Target: DUF1854 domain-containing protein, from Bacillota

Target sequence: MNFLDIKQLQFIQKKDESLQLNYQQKEYHSIKLFYCFPLKEPKKYISVRYGEEEQEIGIIESIEQLSEENRKIVQKELNFRYFMPEITKIYSHKFRHHAHVFDIQTNAGRKKITVLNIIWNIFENPDKTIMLRDSDENYYLIKDYLNHPDKHIKYLYNFL

Starting binder sequence: SLYDKKALFDKTNAFAQAYAEENGVDTAEEFLDVADDDDLVKALAAEVLKQNPELVKPQYIPNAAVPVSVLIIQWMSSKAEELQ

A model of the two together, with the target as the first chain:
């Protein structure tokens, strides 16, 4: 395994949600993070890859050894890839000024989420699924939105 | 996509700015009064779509009115926040 020098890592979250890494005086764009052992060691051995061909730069030996700034970014990116709850129903929404508050059912439970400036926090993936980003930087997945019977999910379609 | 998002949103932002200037909307309270007035926001969104008929096919006008209204409210709310 090629372990990265964590003291030289600088992850940057860009406005378009892509991840940049500055490492050893080089800039790497379109960073993707992968668990090497997702079930047994979810906090260790994170493969750092870049570009369309996902070429590996190296391995983060331990997430917990990262600086606070880097750890937040790395954990957020991994949560995005591996642990995104699926919204199956929206019971209601309220919108005022900057905030939509959705009362949602997910496959991990029911909760209320706040989406600030929804225009910039709703995304359509290439596989025709929707992601919502809430005010706490959590991501939620909506599948099959074109044929979904829920009127509040149909409301979201208007933003795509 | 139901409409040209970048073009429509750019036109909406420009419209909101022009509306505020033309109508003397210039205090935080006044911006929030617009943002909180559902009937006015609907009328402003309709006017944006009427002024830009090339950006949205007629069948999608009801769909586009939603994000245009939301963006007007967000724009007004942002201006109010800058003044507080």
């Amino acid at each position: 395994m090629n372990f990265l020098d964590i003291k030289q890592l600088q992850f940057i979250q860009k406005k378009d949600e892509s991840l940049q890494l500055n490492y050893q005086q080089k800039e790497y764009h379109s960073i993707k993070l992968f668990y090497c052992f997702p079930l047994k060691e979810p906090k260790k051995y994170i493969s750092v890859r870049y570009g369309e061909e996902e070429q590996e730069i190296g391995i983060i030996e331990s997430i917990e050894q990262l600086s606070e700034e880097n750890r937040k970014i790395v954990q957020k990116e991994l949560n995005f890839r591996y642990f995104m709850p699926e919204i199956t129903k929206i019971y209601s929404h309220k919108f005022r000024h900057h905030a939509h508050v959705f009362d949602i059912q997910t496959n991990a439970g029911r909760k209320k989420i706040t989406v600030l400036n929804i225009i910039w926090n709703i995304f359509e993936n290439p596989d025709k699924t929707i992601m919502l980003r809430d005010s706490d930087e959590n991501y939620y997945l909506i599948k099959d939105y074109l044929n979904h019977p829920d009127k509040h999910i149909k409301y979201l379609y208007n933003f795509l | 996509s139901l409409y040209d998002k970048k073009a429509l949103f750019d036109k909406t932002n420009a419209f909101a700015q022009a509306y505020a200037e033309e109508n003397g909307v210039d205090t935080a309270e006044e911006f929030l009064d617009v943002a909180d007035d559902d009937d006015l926001v609907k009328a402003l969104a309709a006017e944006v779509l009427k002024q830009n008929p090339e950006l949205v096919k007629p069948q999608y006008i009801p769909n586009a009115a939603v994000p245009v209204s939301v963006l007007i409210i967000q724009w007004m709310s942002s201006k109010a926040e800058e003044l507080q």

Every structure and every effect on binding described here is computed from models, and none has been tested by experiment.

## Design 1: K11R/I73T

What happens when binder Lys11, on helix 1, becomes Arg, and Ile73, on helix 4, becomes Thr?

Result: The pair ranks better than the starting binder. Residue 11 has no steady target contact before or after, and its positive charge is kept. Thr73 still sits against target Phe95 and His97, as Ile73 did. Thr is smaller and more polar, which may suit a site beside a histidine, but the two substitutions are not separated. Both carry forward into the new template.

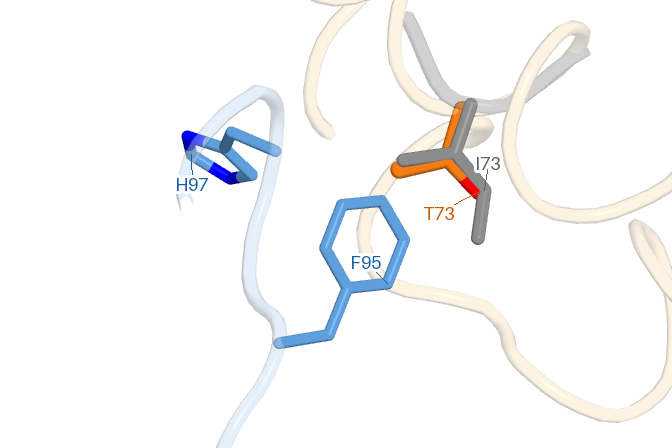
Close-up of I73T beside target Phe95 and His97, with the old side chain gray, the new one orange and the target's residues blue. Only one of the repeated predictions is pictured each time, with dashes for its possible hydrogen bonds; the text follows the consensus of the predictions, so the two can differ.

## Design 2: Y3I/D36Q/L71F

Can the template accept Ile for Tyr3 in the N-terminal loop, Gln for Asp36 on helix 2, and Phe for Leu71 on helix 4?

Result: This design is predicted to destabilize the complex strongly, and the model finds no reliable placement for the binder. In the template, Tyr3 hydrogen-bonds to the backbone of target Asn158, Asp36 forms a salt bridge with target Arg96, and Leu71 rests on target Ile119. Neutral Gln cannot keep a salt bridge, a likely part of the loss, though the three effects are not separated. The template stands.

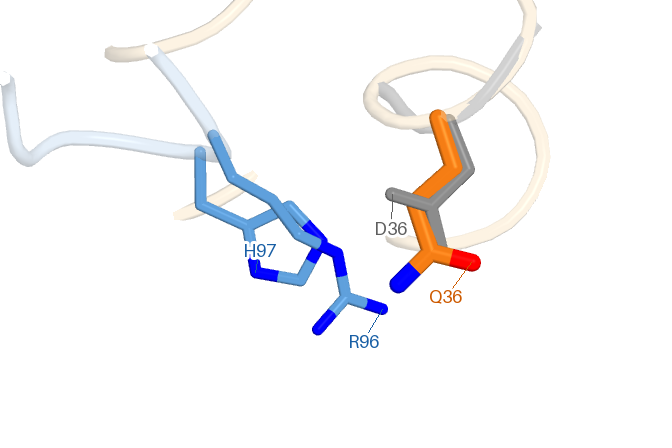
Close-up of D36Q near target Arg96 and His97, with the variant laid onto the earlier design's pose.

## Design 3: F9S/T27S/Q74E

Next come Phe9 to Ser on helix 1, Thr27 to Ser in a loop, and Gln74 to Glu on helix 4. Does the template tolerate all three?

Result: No; the combination ranks far worse, again without a dependable pose. Phe9 covers target Ile119 in the template, and Gln74 lies against target Phe95 and Asn117, while Thr27 has no steady contact. Ser gives up the large hydrophobic ring at position 9, a plausible cost, but this design alone cannot assign blame. The template is unchanged.

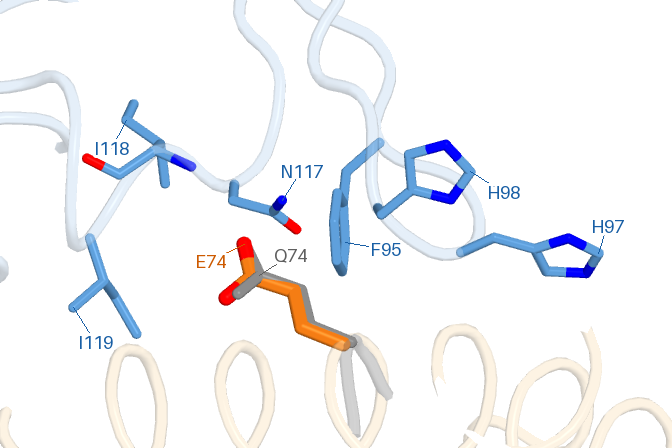
Close-up of Q74E among target Phe95, His97, His98, Asn117, Ile118 and Ile119, with the variant laid onto the earlier design's pose.

## Design 4: F9S

What if Phe9 on helix 1 becomes Ser and nothing else changes?

Result: This single substitution is computed to be highly unfavorable. The template's contact between Phe9 and target Ile119 has no trustworthy replacement, because the binding pose itself becomes uncertain. A small polar side chain offers much less hydrophobic surface than Phe, which probably matters in this template. Ser9 is not carried forward.

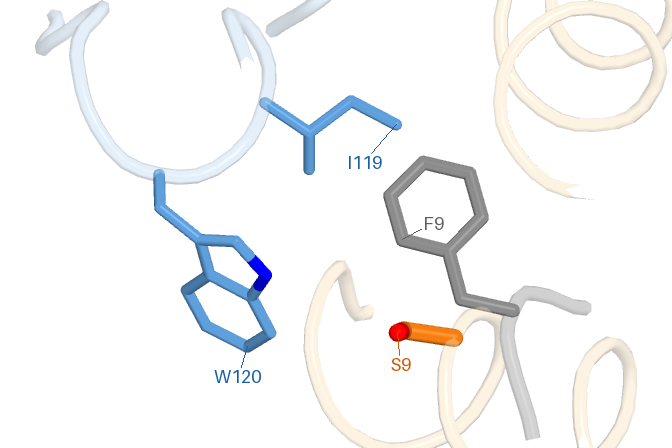
Close-up of F9S near target Ile119 and Trp120.

## Design 5: L2N/K5E/F9L

Now Leu2 in the N-terminal loop becomes Asn, while on helix 1 Lys5 becomes Glu and Phe9 becomes Leu. How does this set fare?

Result: It ranks far worse, and no confident arrangement emerges. Leu2 had rested on target Tyr157, Lys5 had hydrogen-bonded to the backbone of target Phe159 and touched Leu160, and Phe9 had covered Ile119. Glu reverses the charge of Lys5, so it is unlikely to replace that side chain's role. The share of each substitution remains unknown, and the template stays.

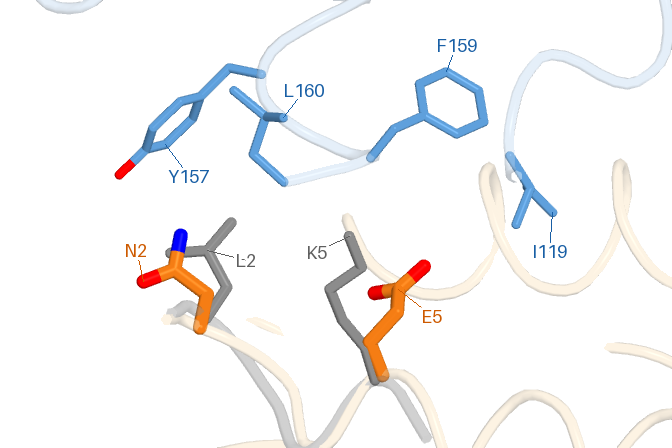
Close-up of L2N and K5E near target Ile119, Tyr157, Phe159 and Leu160, with the variant laid onto the earlier design's pose.

## Design 6: L32S/L71Y

Could Ser replace Leu32 on helix 2 while Tyr replaces Leu71 on helix 4?

Result: The predicted complex is strongly destabilized, with the binder's position left unresolved. Leu32 makes only a marginal contact with target His97, whereas Leu71 sits firmly against target Ile119. Tyr is larger and more polar than Leu, so it may fit poorly there, but L32S changes at the same time. Neither substitution is kept.

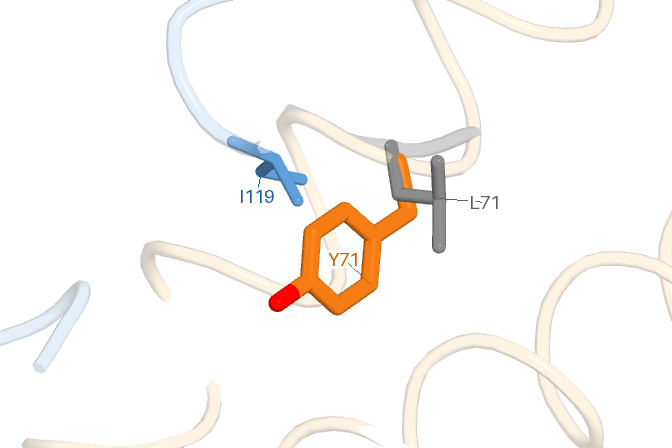
Close-up of L71Y near target Ile119, with the variant laid onto the earlier design's pose.

## Design 7: F9L/N63L

What if Leu replaces both Phe9 on helix 1 and Asn63 on helix 4?

Result: The double substitution ranks far worse and yields no firm pose. The template uses Phe9 against target Ile119 and Asn63 in a hydrogen bond with target Asn158. Leu cannot make that side-chain hydrogen bond, a likely contributor, although F9L may also cost something. The template holds.

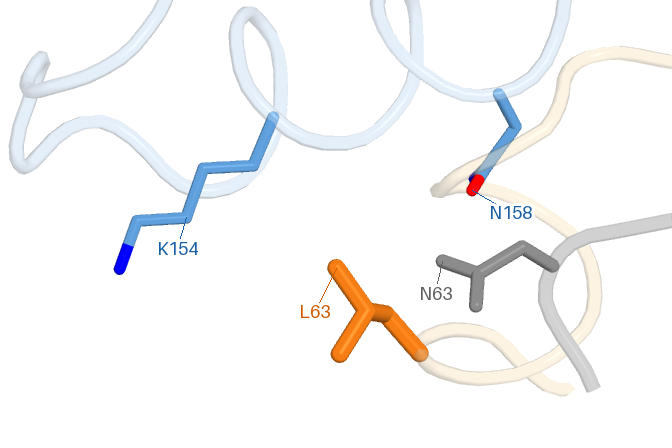
Close-up of N63L near target Lys154 and Asn158, with the variant laid onto the earlier design's pose.

## Design 8: L2I

Leu2, in the N-terminal loop, becomes Ile, an equally hydrophobic residue of the same size. Does the exchange matter?

Result: It does; the design ranks worse, though the binder keeps a defined pose. Both Leu2 and Ile2 lie against target Tyr157, so the listed contacts do not explain the drop. Leu2 remains in the template.

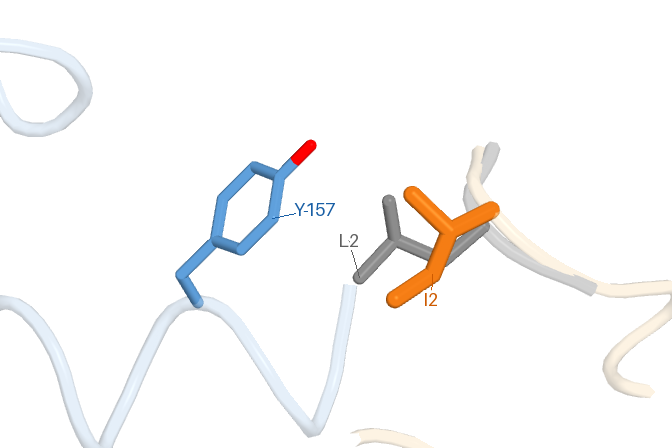
Close-up of L2I beside target Tyr157.

## Design 9: Q74I

What does Ile do in place of Gln74 on helix 4, with no other change?

Result: The substitution is computed to be highly unfavorable, and the model no longer places the binder with confidence. Gln74 had touched target Phe95 and Asn117. Ile keeps hydrophobic bulk but loses the polar group, which probably suits a site beside Asn poorly. Gln74 stays.

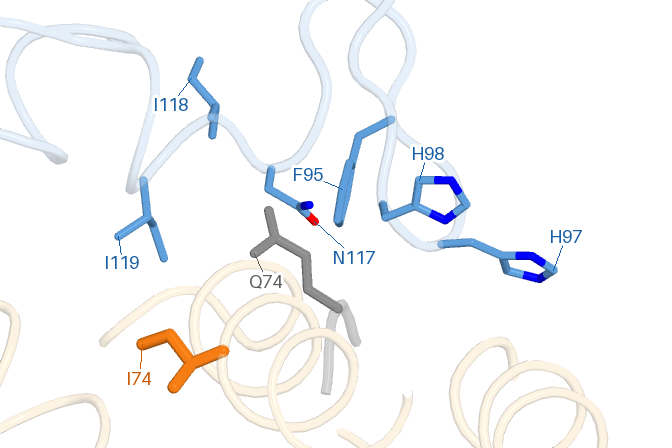
Close-up of Q74I among target Phe95, His97, His98, Asn117, Ile118 and Ile119, with the variant laid onto the earlier design's pose.

## Design 10: P67A

Pro67 lies on helix 4. What follows when it alone becomes Ala?

Result: The design is predicted to stabilize the complex and becomes the template. Ala67 keeps contact with target Phe159 but loses Asn158. Elsewhere, Leu2 gains a backbone-to-backbone hydrogen bond with target Leu160, and Lys5 gains contacts at Ile119. Phe9 leaves Ile119, and Asp36 loses its salt bridge with Arg96. The gains around Lys5 and Leu2 may outweigh those losses.

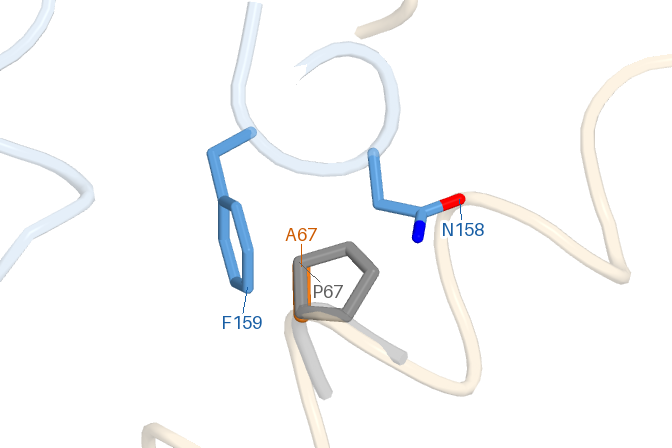
Close-up of P67A near target Asn158 and Phe159.

## Design 11: F9Y/L32Y/L71V

With Ala67 in place, can Tyr replace Phe9 on helix 1 and Leu32 on helix 2 while Val replaces Leu71 on helix 4?

Result: The ranking is essentially unchanged. Tyr9 touches target Ile119 as well as Trp120, where Phe9 touched only Trp120. Tyr32 makes a firmer contact with target His97, Val71 stays on Ile119, and the Asp36 salt bridge with Arg96 returns. These added contacts bring no clear predicted gain, so the substitutions are not carried forward.

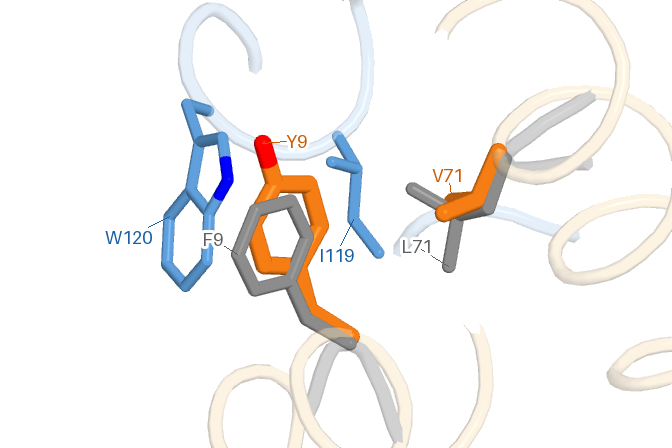
Close-up of F9Y and L71V near target Ile119 and Trp120.

## Design 12: S1F/T73V

What if Ser1, at the start of the N-terminal loop, becomes Phe, and Thr73 on helix 4 becomes Val?

Result: This pair ranks far worse. Ser1 loses its hydrogen bond to the backbone of target Leu160, and Phe1 finds no steady contact. Val73 still meets target Phe95 and His97. The lost polar contact at position 1 is a likely cost, but a contribution from T73V cannot be excluded. The template remains.

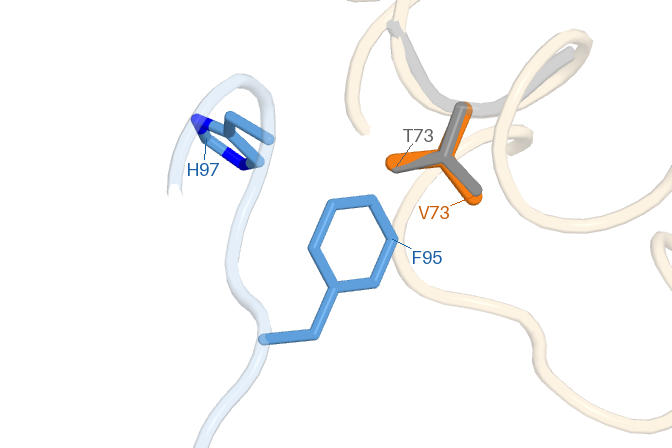
Close-up of T73V beside target Phe95 and His97.

## Design 13: L32T/Q74L

Thr now replaces Leu32 on helix 2, and Leu replaces Gln74 on helix 4. Is the interface preserved?

Result: The model predicts a large loss and no dependable pose. Leu32 had only grazed target His97, while Gln74 had touched target Phe95 and Asn117. Leu removes the polar group at position 74, as Ile did when tested alone, so it is a plausible source of trouble. Both substitutions are dropped.

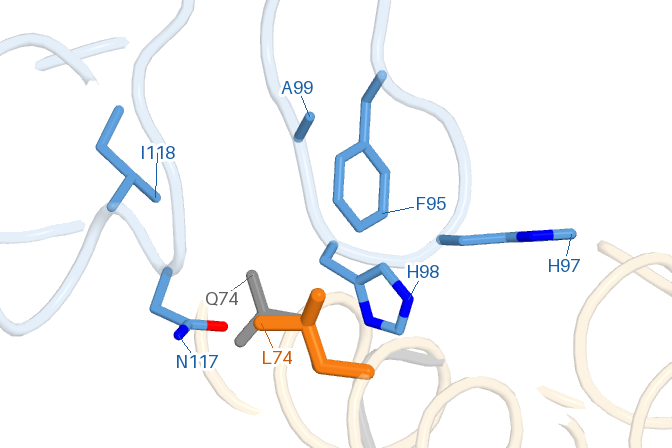
Close-up of Q74L among target Phe95, His97, His98, Ala99, Asn117 and Ile118, with the variant laid onto the earlier design's pose.

## Design 14: K5E/Q74E

What happens when Lys5 on helix 1 and Gln74 on helix 4 both become Glu?

Result: The design ranks far worse, and the binder moves to a different site. Lys5 had hydrogen-bonded to the backbone of target Ile119, Ile122 and Phe159. Glu5 instead meets target Phe37 and Leu39, and Glu74 hydrogen-bonds to Tyr45. Reversing the charge at position 5 may disfavor the original pose, but both substitutions changed together. The template is retained.

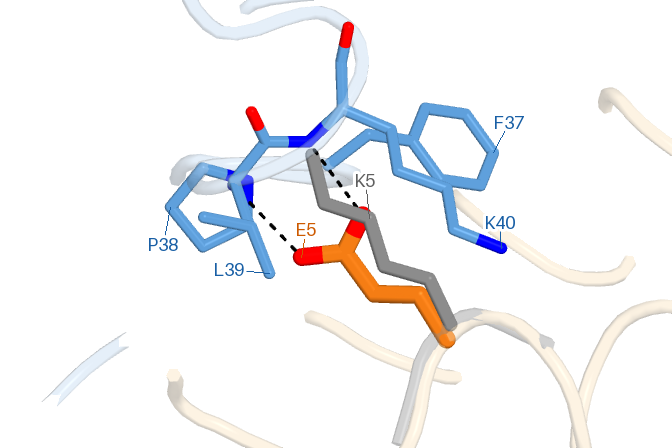
Close-up of K5E near target Phe37, Pro38, Leu39 and Lys40, with the old binder laid onto the new pose.

## Design 15: K5E/Q74R/E81M

Glu stays at position 5 on helix 1, but helix 4 now receives Arg at Gln74 and Met at Glu81. Does the binder hold its place?

Result: It shifts away again, and the ranking falls far below the template's. Glu5 contacts target Phe37, Leu39 and Lys40, while Arg74 forms a salt bridge with target Glu41. Met81 has no steady contact, where Glu81 had only a slight one with His98. New contacts at another site evidently do not compensate in the prediction, though no single substitution can be blamed. None is kept.

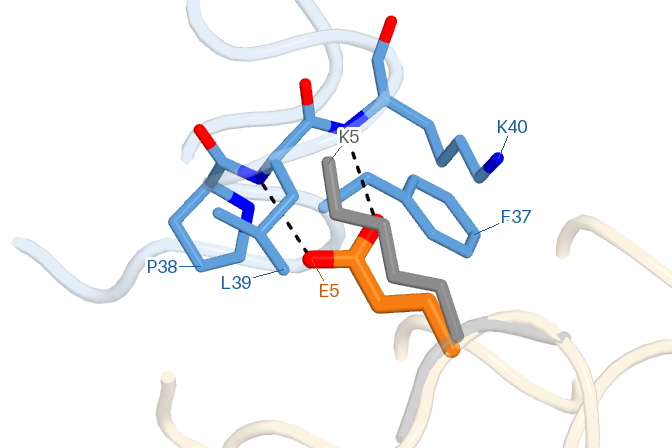
Close-up of K5E near target Phe37, Pro38, Leu39 and Lys40, with the old binder laid onto the new pose.

## Design 16: Q74E

How does Glu at position 74 on helix 4 behave on its own?

Result: It ranks worse, but not by the large margin seen with K5E/Q74E. Glu74 gains hydrogen bonds to target His100 and the backbone of Ile118, and Asp36 regains its salt bridge with Arg96. Lys5, however, loses its contacts with Ile119 and Trp120, which may outweigh the gains. Gln74 stays in the template for now.

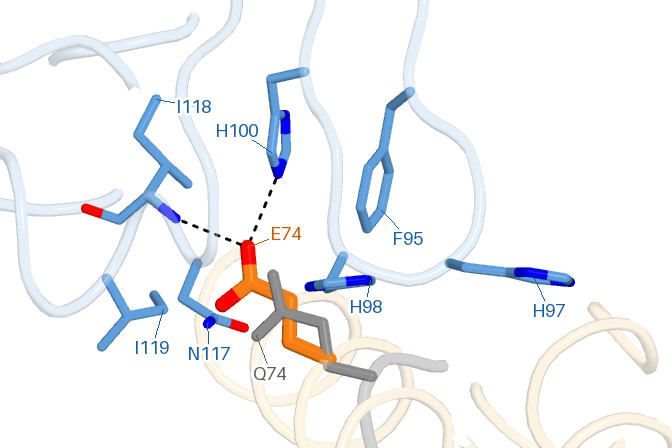
Close-up of Q74E among target Phe95, His97, His98, His100, Asn117, Ile118 and Ile119.

## Design 17: F9S/V48F/Q74E

Suppose Glu74 on helix 4 is joined by Ser9 on helix 1 and Phe48 on helix 3. Does the company change the answer?

Result: The trio is predicted to stabilize the complex, and all three substitutions enter the new template. Ser9 still touches target Trp120, Glu74 hydrogen-bonds to target Asn117, and Asp36 regains its salt bridge with Arg96. Tyr3 also reaches Ile119. Phe48 has no steady contact, so any benefit from it is not explained by the interface. Because Q74E alone ranks worse, its partners appear to matter, but their shares are unresolved.

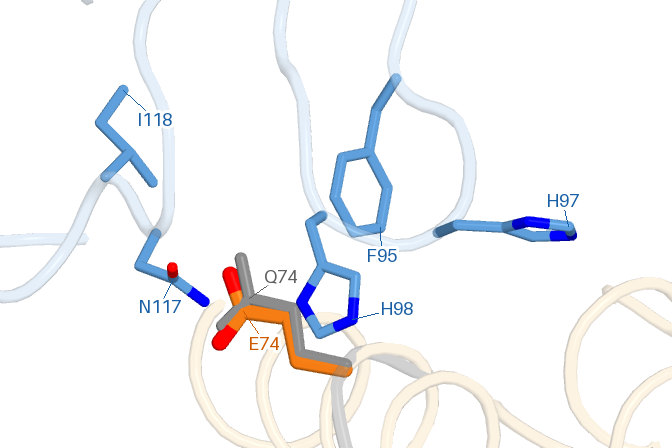
Close-up of Q74E among target Phe95, His97, His98, Asn117 and Ile118.

## Design 18: Y3Q/S77T

Finally, can Gln replace Tyr3 in the N-terminal loop while Thr replaces Ser77 on helix 4?

Result: The pair is computed to be highly unfavorable, with no reliable pose. Tyr3 had touched target Ile119 and Phe159 and hydrogen-bonded to the backbone of Asn158; Ser77 had rested on His97 and His98. Gln lacks the aromatic ring, a probable loss at a hydrophobic contact, but S77T may contribute. The template from F9S/V48F/Q74E is therefore the overall best, ranking far better than the starting binder.

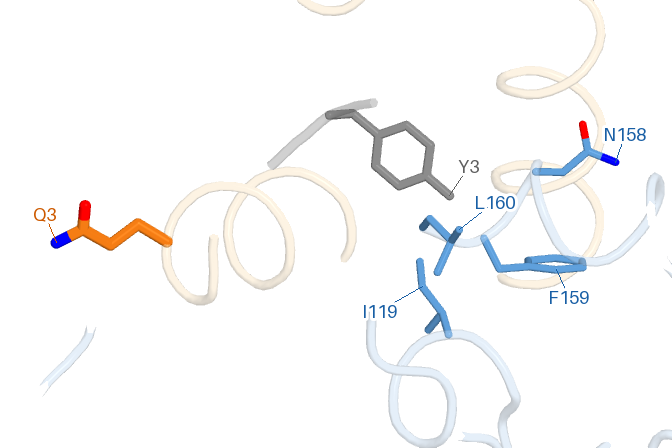
Close-up of Y3Q near target Ile119, Asn158, Phe159 and Leu160, with the variant laid onto the earlier design's pose.

Final binder sequence: SLYDKKALSDRTNAFAQAYAEENGVDTAEEFLDVADDDDLVKALAAEFLKQNPELVKPQYIPNAAVAVSVLITEWMSSKAEELQ

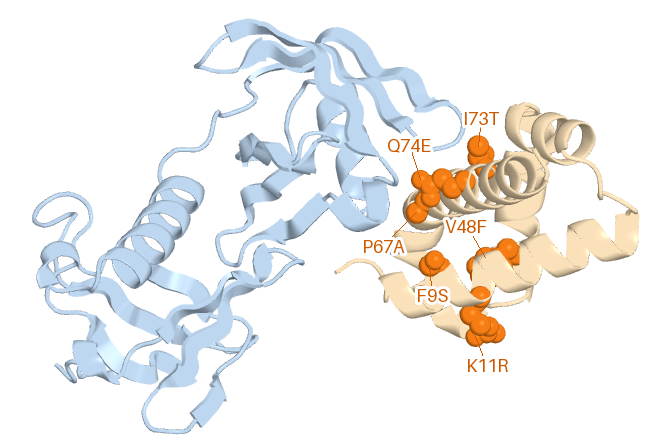
The whole final complex, with the target pale blue, the binder pale orange and the side chains that differ from the start shown as orange spheres.

## What this target wants from a binder

The predictions favor an N-terminal segment that combines hydrophobic and polar contacts. Leu2 is preferred over Ile. Tyr3 offers both an aromatic ring and a hydrogen bond, and both designs that replace it fail badly, though always alongside other changes. Lys5 reaches several target backbone positions; Glu there accompanies a large loss every time, so an acidic residue is best avoided.

On helix 4, Ala67 is favored over Pro, while Asn63, Val66, Val70 and Leu71 supply a mixed polar and hydrophobic surface. Position 74 needs a polar side chain: Ile alone is strongly unfavorable, and Leu fares badly in a pair. Glu works there only in the right company. Thr73 appears in the best design, but its benefit is never isolated.

Asp36 is worth keeping as an acidic partner for target Arg96, although that salt bridge comes and goes among well-ranked designs. Position 9 depends on context: Ser is strongly unfavorable in an early template yet present in the final one. The broader lesson is to retest a substitution when its surroundings change, and to judge the whole predicted pose rather than count new contacts.